User: The target is an antibiotic biosynthesis monooxygenase from Actinomycetes, and the binder is an antibody Fv.

Target: MVTSYGRESRCSRGILMAIRHIITIQVAPGRAADFADAFKPLKAAAQQEEGCEQYDLFQNLDAPDTLLMLERWTSQALLDEHTHRERTTNAALIEALIALWAPGTTPKLERYED

Starting design: VH: EVQLVQSGAEVKKPGSSVKVSCKASGGKLNPVANSWVRQAPGQGLEWMGVIIPKIGITNYAQKFQGRVTITADESTSTAYMELSSLRSEDTAVYYCARFELVFFYAYPYYWGQGTLVTVSS VL: NFMLTQPHSVSESPGKTVTISCTRSSGSISSYGIQWYQQRPGSAPTTVIYENSRRPSGVPDRFSGSIDSSSNSASLTISGLKTEDEADYYCQSFDFNSLSEVFGGGTKLTVL

Structure prediction before any mutation:
């Protein structure tokens, strides 16, 4: 359903400062499906966390070993808690994803504040 | 729990090279980044470079590009930093640091004791 | 890359509270976690704050860290100041896009 919220965030500005991350990931050649499978438990965990509004993985159809993660969090504080869980509770899930990065590469982060 | 032990102090002549080692013991090591930071007398911390062996990353600060080589031997949990064409301004304490790689956050949280390298004629 | 700028020195009396700032030159202070290191004379640095506000085990809770988006800065706050807190303090961030560490210039804390 399309709503006409238009530029409502500019009209309601000042109540919430959401954080959006766009993360470009190069995976090892031919390993995109493995990465998607390894991503599922991390997505499931993130979606249960307070403040998580989006946690999705997309594939570039013209470059299938290039993936995008899109994240949205309601506040920096809640994103910081998620990041901390990546090194603690979810460390094994993160290690599994890192093992599938293309050798010699790291993900690239674009950050936006609403 | 994790200890980083560096090789001993060295006195070097200008134009020579130095290779400092940093051996880790205890704790988990994977995924691990090994960073090198130096501190000239009375000065602040100056990043030199990093190696992350598991993902095939080595990166150097522009100032040291061409003079520094950072390597690691995962079987001995040892990282190395070699600095060539030494000059008197390279006199400093050289620190290794080790940190976990977490998706977009990597920061040193274990530091070696430091290795004094003195470059004098 | 960006720069992290700290005051060169700060001083305060025992028992009081001091705040050390760390201002990022470009891009958001929130993009990567901010660490704080304490370095006593003749010693290696040790971590007192990581991930903006977290304390390693063994660091007293009178050490706290925060970030402020409006000033694009991080702060280390030390309450109940003790003479053993006299040290140099460095903020640091890892720029994951360029795979580079960025250190602040350091702040000498004097406890009078």

How does this design sit on the target?

Reply: Every structure and binding outcome here is computed, and none is measured. Numbering is sequential along each chain. HC and LC mark the binder's heavy and light chains, and unprefixed residues belong to the target.

The third HC loop lays HC F103 against M69, I94 and W101, and HC F104 against I23, P107 and L109. The second HC loop meets the target loop around G104. LC R54 pairs with E81 on a helix, while LC N97 hydrogen-bonds to a strand at K108 and L109.

User: What's the binding verdict on S to T at LC position 30?

Reply: Unfavorable: weaker predicted binding, so the start remains the working design. In the first LC loop, serine rests against Q76. Threonine instead hydrogen-bonds to R111 and E113, while LC S28 loses its bond to E113 and LC F96 leaves T106. The new bonds apparently fail to repay those they displace.

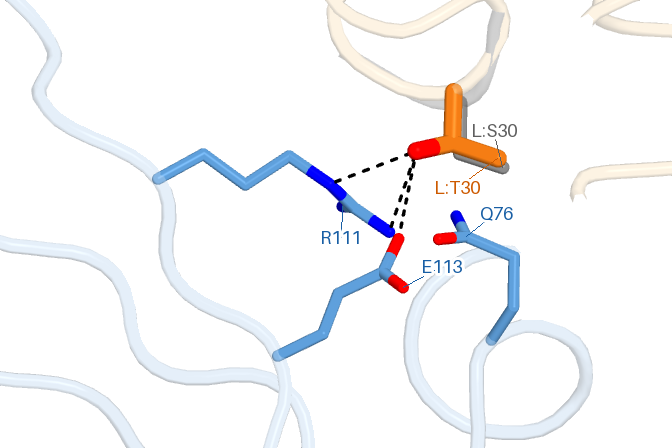
S to T at LC position 30, with the old side chain gray, the new one orange, and target Q76, R111 and E113 blue. These views use one predicted model apiece and draw its polar contacts as dashes; the text counts only contacts that most of the models share.

User: Does binding get worse or better with I to V at HC position 57?

Reply: Most likely neither, by prediction. Isoleucine lies along G104, T105 and T106, whereas valine, one carbon shorter, reaches only G104. The other two contacts seem to contribute little. Isoleucine stays.

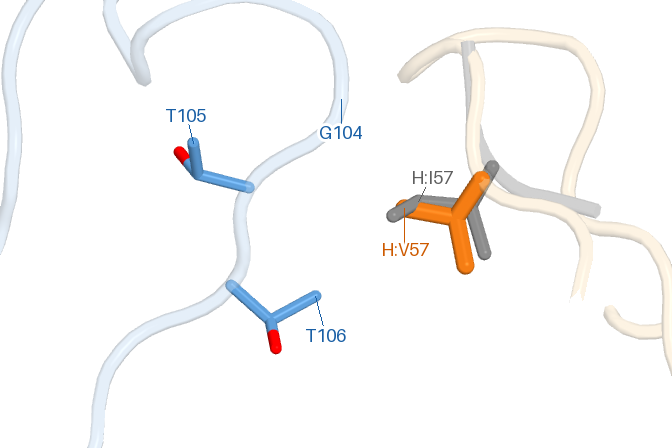
I to V at HC position 57, beside target G104, T105 and T106.

User: True or false: Y to A at HC position 105 strengthens binding.

Reply: False; modelled binding is essentially unchanged, and tyrosine stays. Its ring, in the third HC loop, leans on T83, which alanine only grazes. LC N97 also stops packing against K108. Losing a whole ring so cheaply suggests it does little work here.

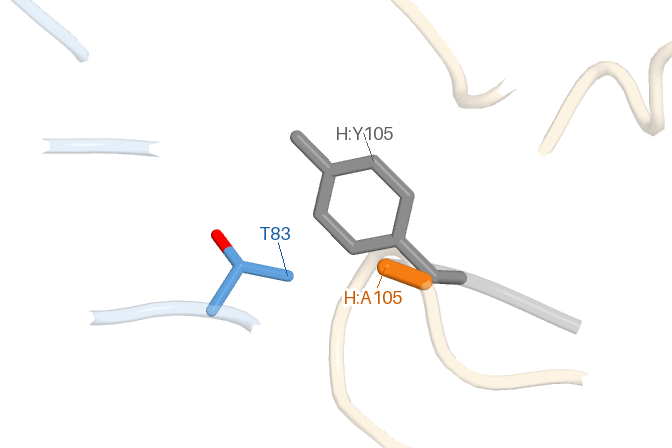
Y to A at HC position 105, beside target T83.

User: What verdict would you give L to K at LC position 99?

Reply: Unfavorable; predicted binding goes down, so leucine stays. Both side chains reach from the third LC loop to T106, but with lysine, nearby LC N97 loses its backbone hydrogen bond to K108. A flexible, charged residue may unsettle this loop's hold on the strand.

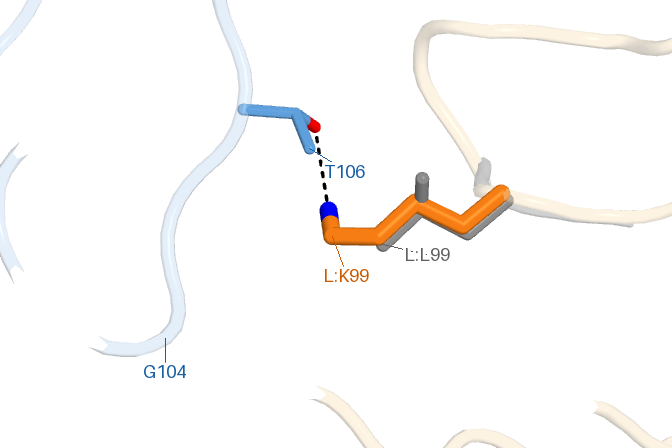
L to K at LC position 99, with target G104 and T106.

User: Is R to N at LC position 54 predicted to improve on the working design?

Reply: No, it is a large step backward and is dropped. Arginine, in the second LC loop, forms a salt bridge with E81 and both hydrogen-bonds to and lies against H84. Shorter, neutral asparagine holds no lasting contact. The hydrogen bonds from LC E51 to H84 and LC S28 to E113 also disappear. Reach and positive charge probably both matter along this helix.

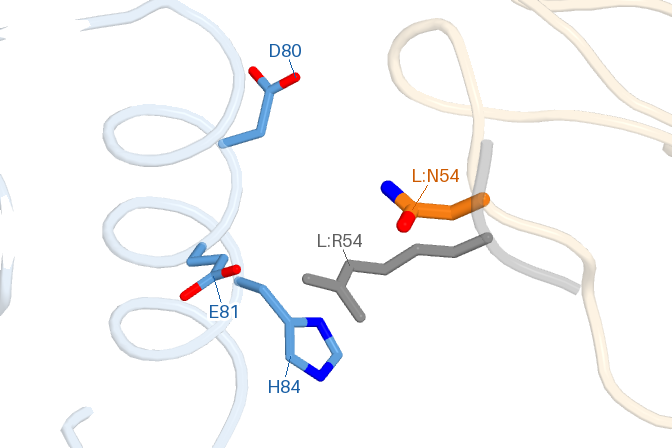
R to N at LC position 54, with target D80, E81 and H84.

User: Briefly, what is the expected effect of I to H at HC position 57?

Reply: It is expected to diminish binding sharply, so isoleucine stays. Histidine merely brushes G104 and T106 on the loop that isoleucine covers. LC F96 shifts from T106 to L109, and LC N97 loses its packing and backbone bond with K108. Since valine is tolerated, the trouble is probably the polar ring's poor fit and its effects on neighbors.

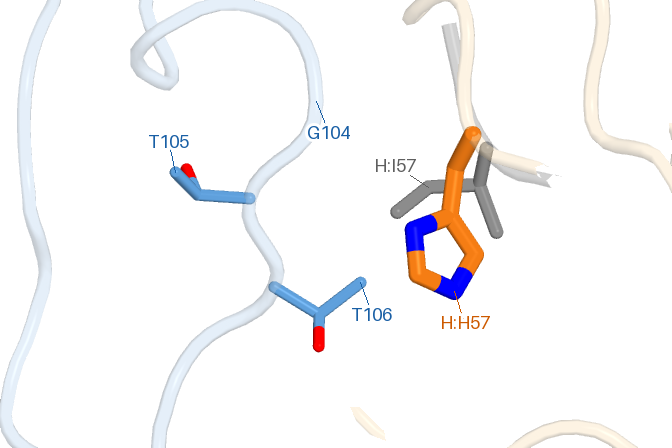
I to H at HC position 57, beside target G104, T105 and T106.

User: What's the verdict on Y to R at HC position 105?

Reply: Favorable: stronger predicted binding, and this becomes the working design. Arginine keeps the T83 contact and adds a salt bridge to D80. That charge pairing, unavailable to tyrosine or alanine, plausibly outweighs the packing lost between LC F96 and T106 and between LC N97 and K108.

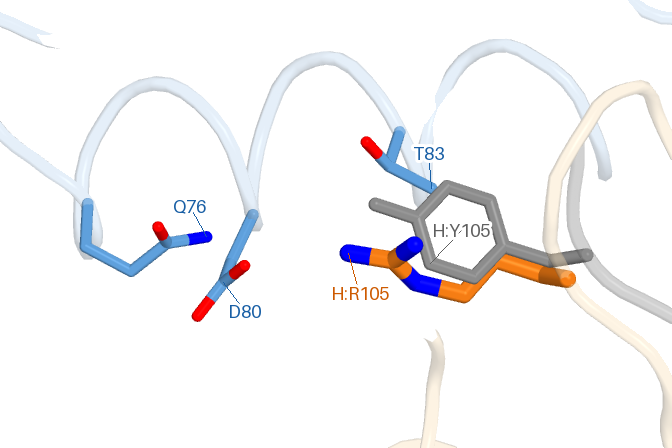
Y to R at HC position 105, with target Q76, D80 and T83.

User: Is binding worse or better with L to S at HC position 29?

Reply: Most likely neither, the prediction says, so leucine stays. Neither residue steadily touches the target from this spot in the first HC loop. Elsewhere, HC Y107 gains a hydrogen bond to the T83 backbone and LC N97 regains K108 packing, while HC V102 leaves R87, with no evident net effect.

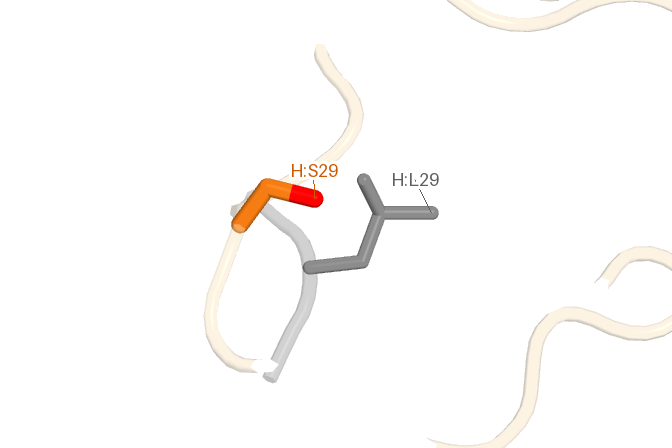
L to S at HC position 29, with no target residue close enough to draw.

User: True or false: R to L at HC position 105, together with S to K at LC position 31, strengthens binding.

Reply: False; computed binding gets weaker, and neither mutation is kept. Leucine retains T83 but gives up the D80 salt bridge. Where serine only skims L109 and R111, lysine presses against both and hydrogen-bonds to the L109 backbone. LC Y32 and LC N97 also gain packing on that strand. The lost bridge, or lysine's positive charge near R111, could outweigh these gains, but this round cannot separate them.

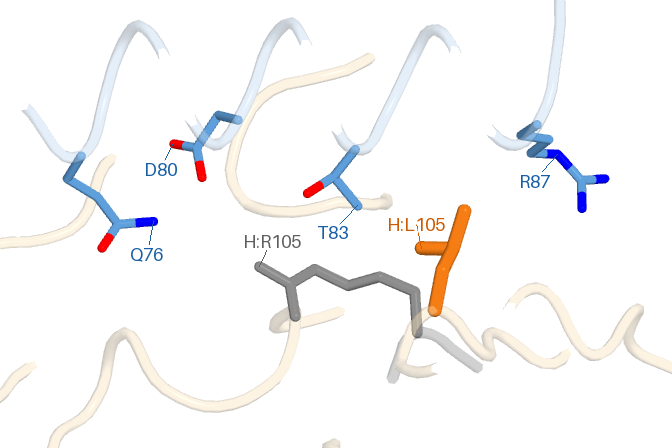
R to L at HC position 105, with target D80, T83 and R87.

User: What verdict would you give F to E at HC position 103 plus F to V at HC position 104?

Reply: Unfavorable; predicted binding falls steeply, and both are discarded. In the working design, HC F103 nestles against I94, L97 and W101. Glutamate instead puts a negative charge near E71 and E86. HC F104 covers I23, P107, K108 and L109, whereas valine scarcely reaches I23 and P107. The LC gains some contacts but loses the bond from LC E51 to H84. Repulsion and lost hydrophobic packing are both plausible causes.

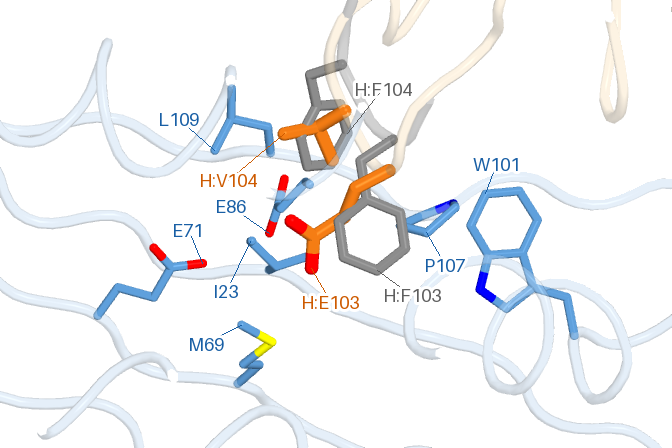
F to E at HC position 103 and F to V at HC position 104, with target I23, E71, E86, W101 and P107.

User: Is F to M at HC position 103, with S to E at LC position 31, predicted to be an improvement?

Reply: Yes, an improvement, and both join the working design. Methionine keeps I94 and W101 and trades L97 for E86. Glutamate settles against R111, which serine hardly touches. A flexible hydrophobic chain may fit better than the ring, and an acid may suit R111, although no salt bridge appears. Neither mutation can be credited alone.

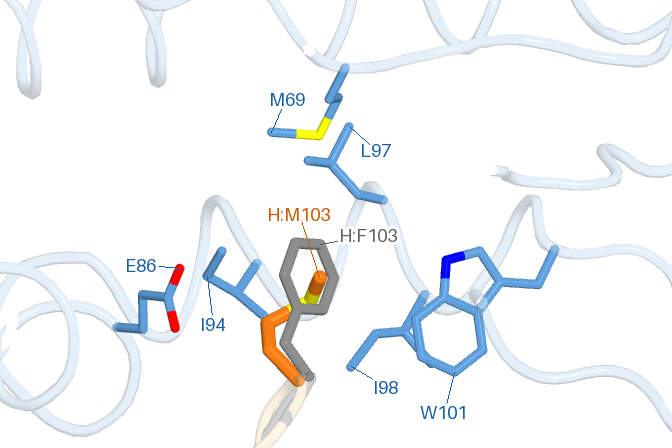
F to M at HC position 103, with target E86, I94, L97 and W101.

User: What is the expected effect of I to L at HC position 55?

Reply: It is expected to have no real effect, so isoleucine stays. Both isomers rest on W101 from the second HC loop and make the same backbone-to-backbone hydrogen bond with G104. Where the side chain branches seems unimportant.

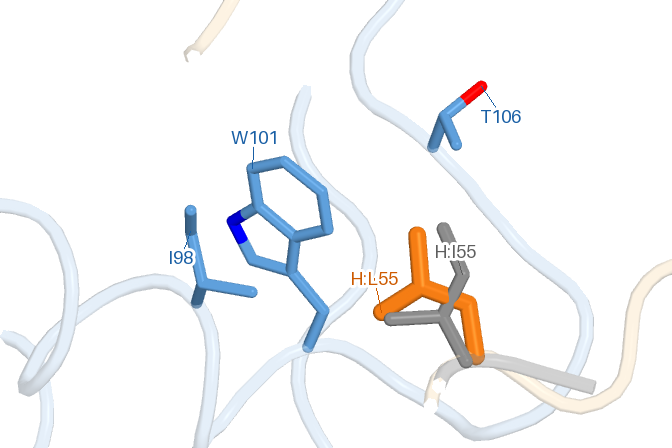
I to L at HC position 55, with target I98, W101 and T106.

User: What's the binding verdict on I to V at HC position 57 in this working design?

Reply: Indifferent: no real predicted change, and isoleucine again stays. By now it contacts only G104, which valine also manages, so its extra carbon looks dispensable.

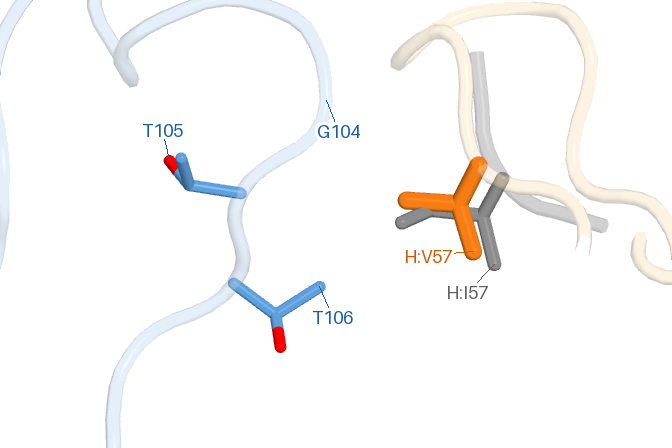
I to V at HC position 57, with target G104, T105 and T106.

User: Does binding get worse or better with F to T at HC position 104 and R to G at LC position 54?

Reply: Much worse, by prediction, so neither is kept. Threonine holds I23 and L109 but loses the ring's contacts with P107 and K108. Glycine gives up the E81 salt bridge and H84 packing. HC M103 also leaves E86, LC S28 leaves E113, and LC S30 leaves Q76. Given the earlier asparagine result, losing arginine could explain much of this, leaving threonine's share unclear.

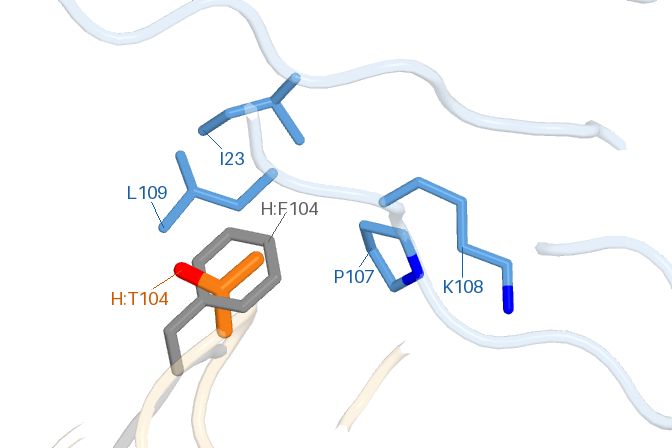
F to T at HC position 104, with target I23, P107, K108 and L109.

User: True or false: F to A at HC position 104, alone, strengthens binding.

Reply: False; modelled binding gets weaker, and phenylalanine stays. Alanine only grazes I23 and L109 and misses P107 and K108. HC M103 gains a backbone hydrogen bond to E86, and LC F96 and LC N97 gain packing against P107 and L109 respectively, but these apparently cannot replace a large ring on this mostly hydrophobic patch.

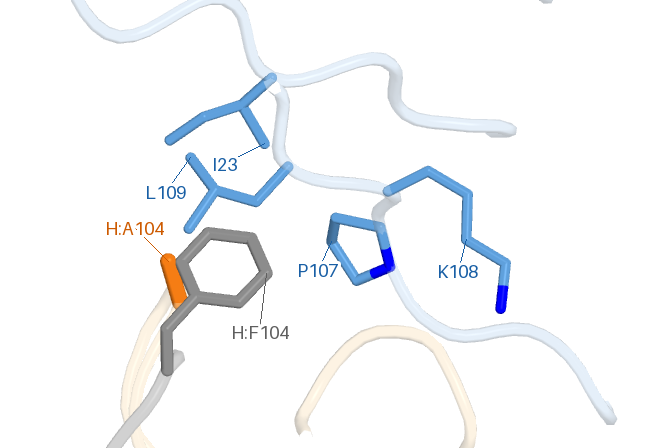
F to A at HC position 104, with target I23, P107, K108 and L109.

User: What verdict would you give F to Q at HC position 104 with N to W at LC position 97?

Reply: Unfavorable; predicted binding drops greatly, and both are rejected. Polar glutamine replaces the ring's packing with glancing contacts at H21, I23 and L109. Tryptophan leans on K108 but lacks asparagine's hydrogen bonds to K108 and L109. The first LC loop also loses contacts with Q76, R111 and E113. Both mutations may loosen the hold on the strand, in unknown proportions.

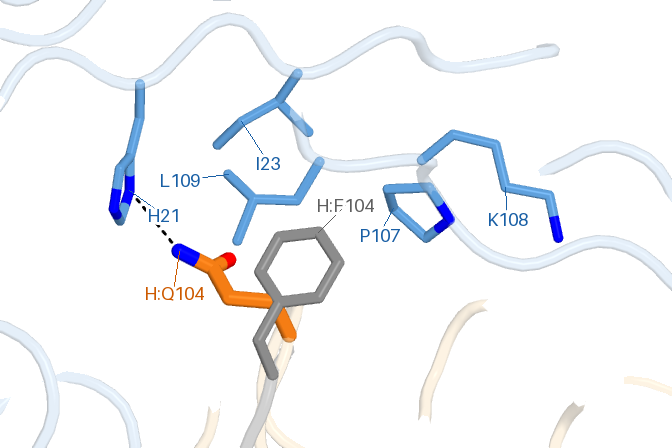
F to Q at HC position 104, with target H21, I23 and L109.

User: Which design comes out best overall?

Reply: The one carrying Y to R at HC position 105, F to M at HC position 103, and S to E at LC position 31. It is predicted to bind far better than the start, with a confidently modelled interface.

Final design: VH: EVQLVQSGAEVKKPGSSVKVSCKASGGKLNPVANSWVRQAPGQGLEWMGVIIPKIGITNYAQKFQGRVTITADESTSTAYMELSSLRSEDTAVYYCARFELVMFRAYPYYWGQGTLVTVSS VL: NFMLTQPHSVSESPGKTVTISCTRSSGSISEYGIQWYQQRPGSAPTTVIYENSRRPSGVPDRFSGSIDSSSNSASLTISGLKTEDEADYYCQSFDFNSLSEVFGGGTKLTVL

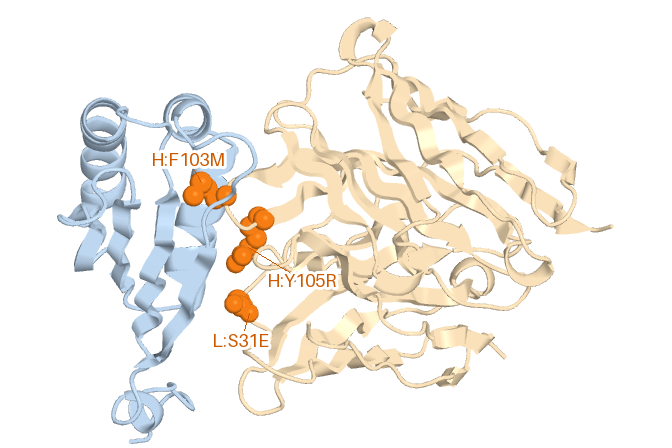
The final complex, with the target pale blue, the binder pale orange, and side chains that differ from the start as orange spheres.

User: What does this target want from a binder?

Reply: The predictions favor hydrophobic packing flanked by complementary charges. They prefer a large ring at HC 104, over I23, P107 and L109, and arginines at LC 54 and HC 105, facing the acidic helix. LC R54 keeps its E81 salt bridge in the final model, but HC R105 shows only T83 packing there, so the D80 explanation is less secure.

Methionine at HC 103, against I94 and W101, and glutamate at LC 31, beside R111, are favored as a pair. Aliphatic side chains suit HC 55, HC 57 and LC 99, and the strand hydrogen bonds of LC N97 look worth preserving.

The predictions argue against shrinking HC 104 or LC 54, and against histidine at HC 57, lysine at LC 99, threonine at LC 30 and, probably, an acid at HC 103 near E71 and E86.